# Interface edits in a minibinder against a Brucella helix-turn-helix protein

The target was a helix-turn-helix domain-containing protein from Brucella.

Target sequence: MSTIGKALTLLDVLSRLNTEAGLTEIAQACGYDKATTRRFLVDLEKHGFVEQLAESRKYRIGAEPLRL

Starting binder: SNFSNLPEGAEGFKEAAREIGDDPSEVFEEARRLGISLPNQVLLIYMIVAVLIKDPKTKRRLMRKVREAFENGASEEELKEILEEIVEAIENQ

Nothing was measured experimentally; all structures and binding effects are computational predictions.

## 1. Design E26->K

In the E26->K variant, the binder's predicted hold on the target was much stronger. Both side chains lay against target I4 from binder helix 2, so contacts did not explain the gain. Removing a negative charge near binder E30 may have helped. This design became the template.

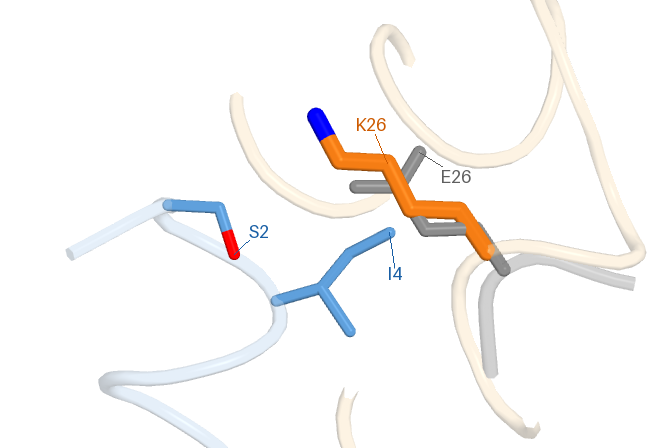
E26->K beside target S2 and I4, with the old side chain gray, the new one orange and target residues blue. The close-ups each come from a single predicted structure, whose polar contacts are dashed; the text goes by what most predictions agree on, which may be fewer bonds.

## 2. Design A31->W/V42->L

A31->W/V42->L greatly weakened predicted binding. In binder helix 2, A31 had grazed target L8, whereas W31 covered I4 and L8. In helix 3, L42 lost the contact V42 had made with target L68. Binder K26 and E30 also stopped packing against I4, suggesting that the indole displaced its neighbours. The template was retained.

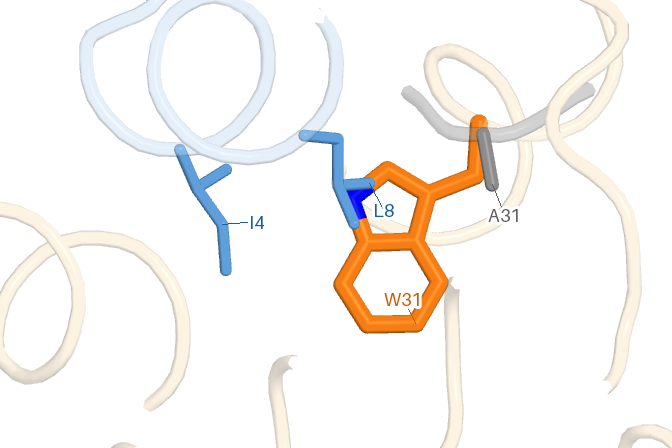
A31->W with target I4 and L8.

## 3. Design A16->I/V51->I/R60->E

With A16->I/V51->I/R60->E, predicted affinity improved. In binder helix 1, I16 kept alanine's contacts with target T3 and I4 and also reached F40, plausibly burying more nonpolar surface. I51 in helix 3 still met target H47, and position 60 in helix 4 remained off the interface. Backbone hydrogen bonds to target D43 and H47 were lost. No edit was isolated, and all three entered the template.

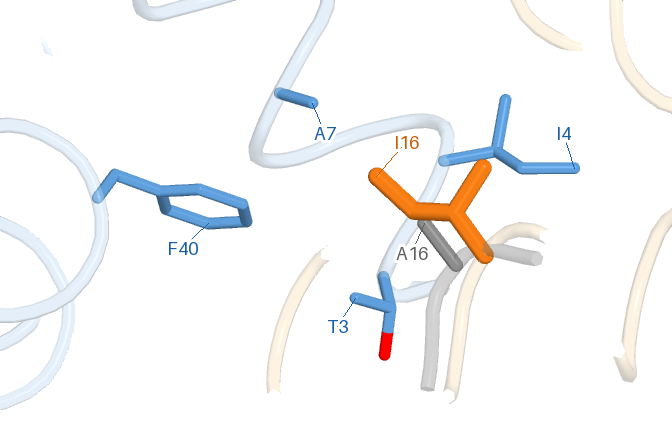
A16->I with target T3, I4, A7 and F40.

## 4. Design A10->S/I20->F/V42->D

Given A10->S/I20->F/V42->D, the binder was expected to bind far worse. No reliable complex emerged. Binder A10 and I20 had only brushed target D43 and I4, while V42 had rested on L68. A carboxylate beside that leucine was one possible liability. The template stood.

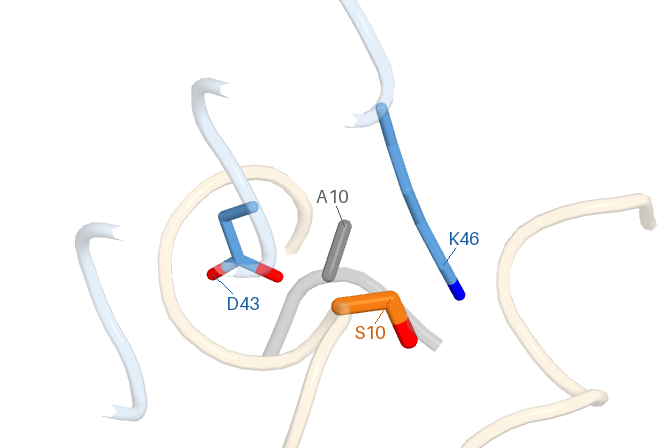
A10->S with target D43 and K46.

## 5. Design K26->M

K26->M was predicted to be roughly affinity-neutral. Methionine lay against target I4 as lysine had. Binder I20 gained contact with I4 and V27 lost it, while E19 lost a hydrogen bond to target T3. Since an uncharged chain served about as well, the first design's gain probably came from removing glutamate. The template kept K26.

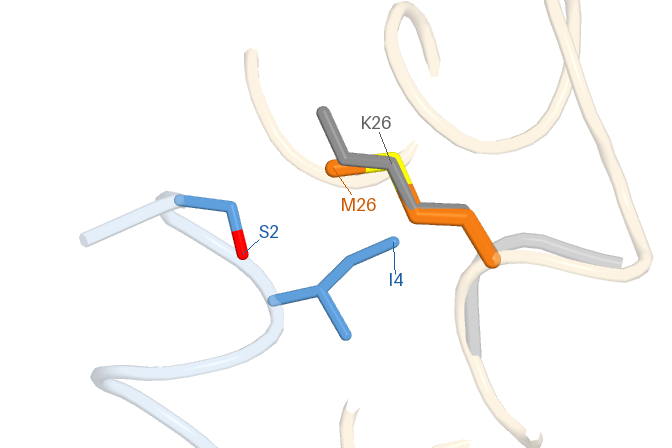
K26->M with target S2 and I4.

## 6. Design F13->N/A31->R/R67->E

For this binder, F13->N/A31->R/R67->E severely hindered predicted binding. The complex could not be modelled with confidence. In helix 1, binder F13 had covered target F40, D43 and L44, a patch asparagine would fill poorly. The other edits placed a charge near target L8 and reversed that of binder R67, which had hydrogen-bonded to the backbone of target R67. None was kept.

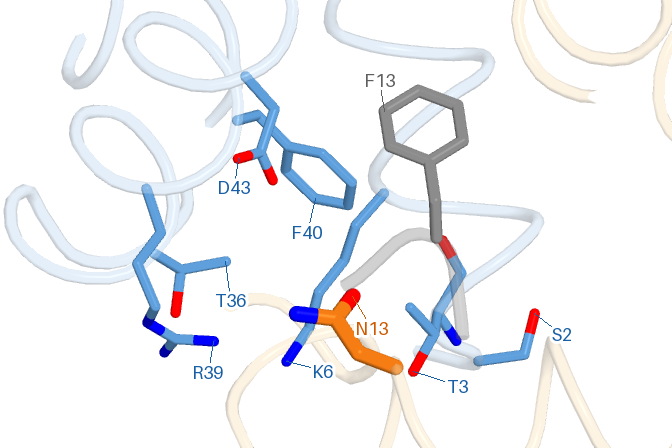
F13->N laid onto the template's pose, with target residues including R39, F40 and D43.

## 7. Design N40->D/I51->H

In the N40->D/I51->H variant, the modelled hold on the target was much weaker. In binder helix 3, D40 preserved asparagine's contact with target L11 and hydrogen bond to S15, but brought a negative charge close to D12, probably causing repulsion. H51 only skimmed target H47, against which isoleucine had packed. The template was unchanged.

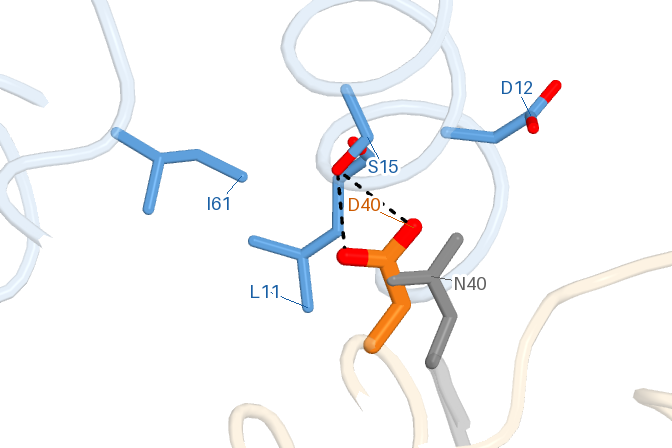
N40->D with target L11, D12, S15 and I61.

## 8. Design I16->Y/N40->L

I16->Y/N40->L sharply weakened computed binding. Binder Y16 reached target A7 but left I4, and binder F13 lost target F40, perhaps crowded out by the new ring. L40 touched target L11, D12 and S15, but its nonpolar side chain could not hydrogen-bond to S15. Both edits were discarded.

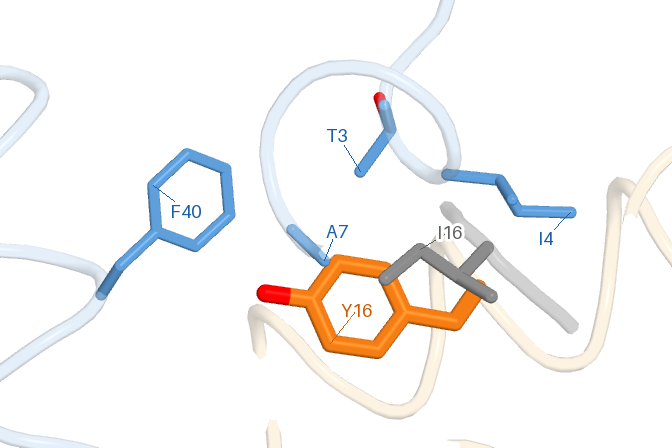
I16->Y with target T3, I4, A7 and F40.

## 9. Design F13->V/V27->M

After F13->V/V27->M, predicted affinity worsened greatly. Binder V13 made no lasting contact where phenylalanine had spanned target F40, D43 and L44, and binder I16 also lost F40. M27 in helix 2 met target I4 as valine had. The shortened side chain at position 13 was therefore the likelier cause. The template stayed in place.

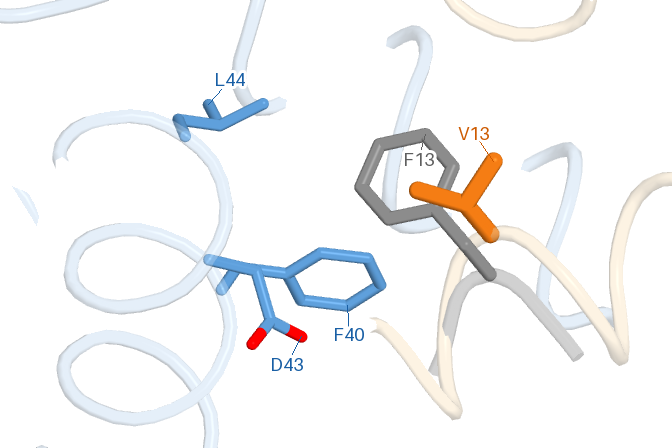
F13->V with target F40, D43 and L44.

## 10. Design E19->T/F70->K

With E19->T/F70->K, the binder was expected to bind better. In helix 1, T19 still touched target I4 but gave up glutamate's hydrogen bonds to T3 and the backbone of T3 and I4; binder E15 now bonded to T3 instead. In helix 4, F70 had made no stable contact, whereas K70 lay along target L68 and hydrogen-bonded to its backbone. Lysine plausibly suited the exposed oxygens at that chain end, although the edits were not separated. Both joined the template.

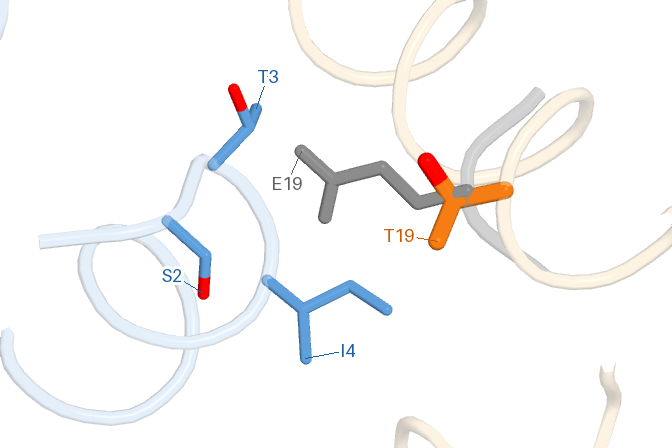
E19->T with target S2, T3 and I4.

## 11. Design E11->Y/N40->H

E11->Y/N40->H was predicted to be strongly affinity-reducing. The binder adopted a different pose, with position 11 in helix 1 moving from the edge of target D43 to glance off D12, S15 and I61. Binder H40 retained neither the L11 contact nor the S15 hydrogen bond, perhaps because its ring fitted poorly there. The template was retained.

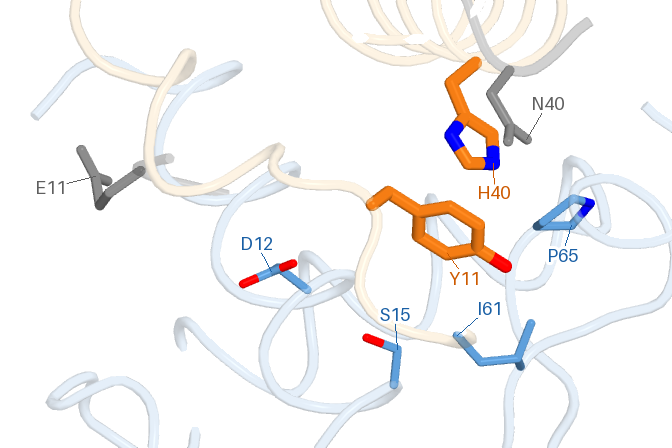
N40->H/E11->Y, with the old binder laid onto the new pose, beside target D12, S15, I61 and P65.

## 12. Design E11->A/L43->T/R67->E

E11->A/L43->T/R67->E greatly hindered predicted binding. No dependable pose was found. Binder E11 had been peripheral, but L43 in helix 3 had bridged target L11, F49 and L68, which a shorter, more polar threonine would probably cover poorly. Binder E67 also lacked arginine's ability to donate a side-chain hydrogen bond to the target backbone. The edits were dropped.

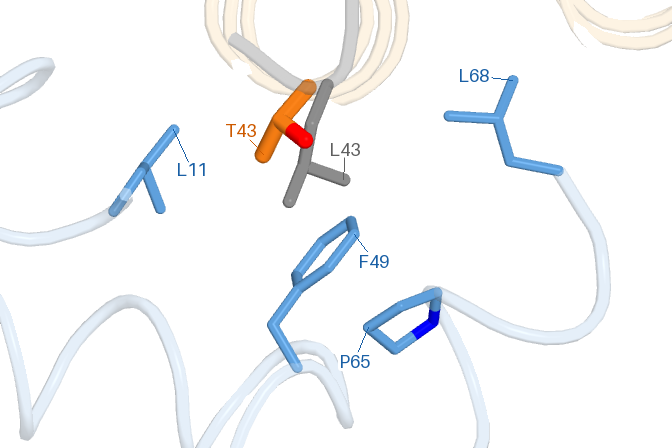
L43->T laid onto the template's pose, with target L11, F49, P65 and L68.

## 13. Design F13->Y/E15->L/K26->Q

In the F13->Y/E15->L/K26->Q variant, the predicted hold was far weaker. Its placement on the target was uncertain. Binder Y13 added a hydroxyl that might have been hard to accommodate near target F40 and L44, and L15 could not reproduce glutamate's hydrogen bond to target T3. Binder K26 had by then only grazed target I4. The template stood.

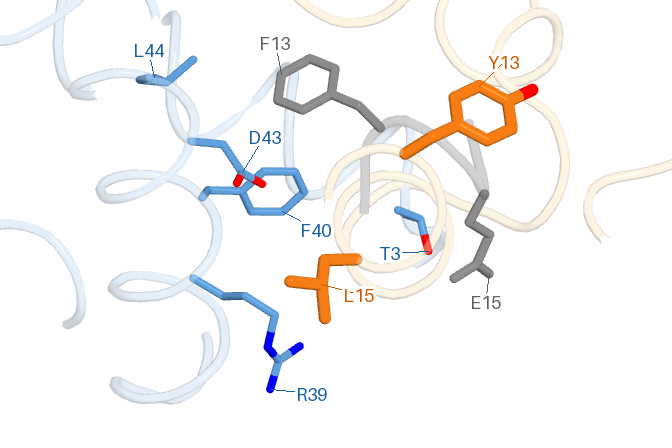
F13->Y/E15->L laid onto the template's pose, with target T3, R39, F40, D43 and L44.

## 14. Design F13->L/N40->D/I51->V

F13->L/N40->D/I51->V greatly weakened modelled binding. Binder L13 merely brushed target D43 and missed F40 and L44, suggesting that hydrophobicity could not replace the ring's reach. D40 again sat near the like charge of target D12, this time without the L11 and S15 contacts. V51 still met target H47. None of the edits was carried forward.

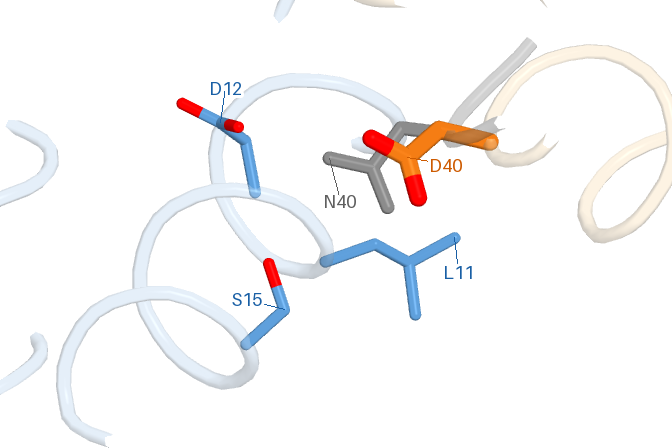
N40->D with target L11, D12 and S15.

## 15. Design Y46->F/I51->T/R67->K

With Y46->F/I51->T/R67->K, computed affinity worsened markedly. In binder helix 3, Y46 had lain against target F49, E64 and L68 and hydrogen-bonded to E64. F46 lost all of these, so the hydroxyl may have anchored the ring. T51 touched target H47 and F49. Binder K67 traded the backbone hydrogen bond for contact with target L68, which binder V42 and L43 both lost. The template was unchanged.

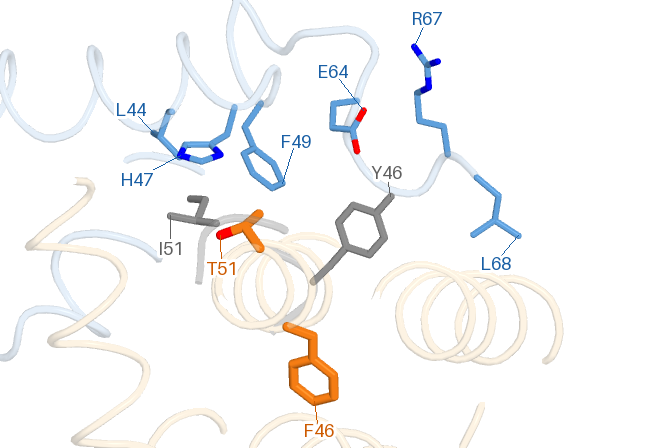
Y46->F/I51->T with target L44, H47, F49, E64, R67 and L68.

## 16. Design F13->H/I51->Q

Given F13->H/I51->Q, the binder was expected to bind far worse. Modelling gave no trustworthy arrangement. Both edits put polar groups where nonpolar binder side chains had packed, F13 against target F40 and L44 and I51 against target H47. Either could have been responsible, and neither was kept.

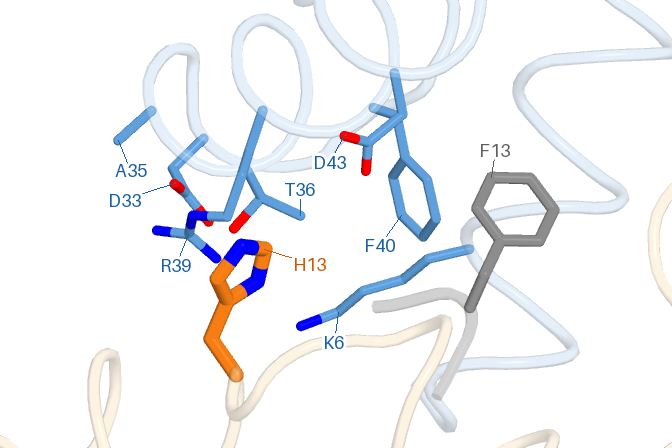
F13->H laid onto the template's pose, with target residues including T36, R39, F40 and D43.

## 17. Design I16->G/N40->Y/V66->I

I16->G/N40->Y/V66->I was predicted to be strongly affinity-reducing. The binding mode was unresolved. Binder G16 removed the side chain that had met target T3 and I4 and may have destabilized helix 1, while Y40 put a bulky ring where asparagine had bonded to target S15. Binder V66 in helix 4 had scarcely reached target L68. The template was retained.

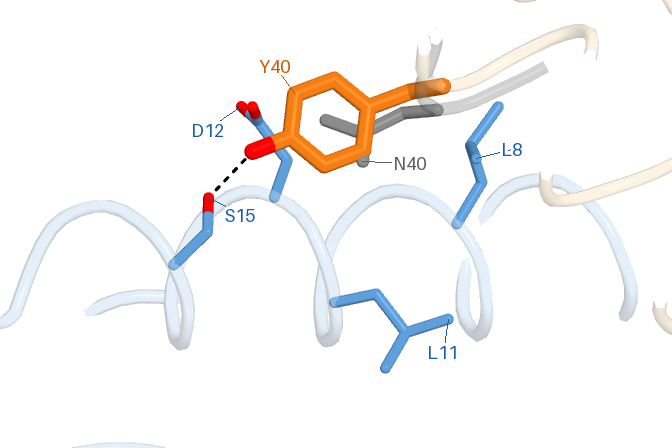
N40->Y with target L8, L11, D12 and S15.

## What the predictions favored

The best design was the tenth, carrying A16->I/E19->T/E26->K/V51->I/R60->E/F70->K, and it was predicted to bind far better than the starting binder.

Final binder: SNFSNLPEGAEGFKEIARTIGDDPSKVFEEARRLGISLPNQVLLIYMIVAILIKDPKTKERLMRKVREAKENGASEEELKEILEEIVEAIENQ

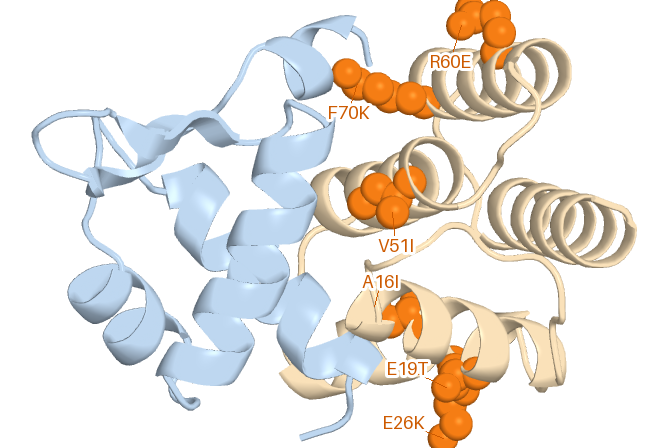
The final complex, with the target pale blue, the binder pale orange and side chains that differ from the start as orange spheres.

The predictions favored a nonpolar core: binder F13 against target F40 and L44, binder L43 and M47 against target L11 and F49, and binder V42 against target L68. Medium-sized aliphatic chains suited binder position 16, beside target T3 and I4, and position 51, beside target H47. Lysine and methionine both served at position 26.

Around this core, the models favored hydrogen bonds from binder E15 to target T3, E30 to S2, Y46 to E64, and a small neutral amide at N40 to S15. Binder R67 and K70 supplied basic side chains that bonded to the target's C-terminal backbone.

The predictions argued against replacing binder F13, N40, L43 or Y46, against glutamate at position 26, against acidic groups near target D12 or L68, and against large rings at binder positions 16 and 31. Apart from position 26, these preferences were inferred from combined edits and remained tentative.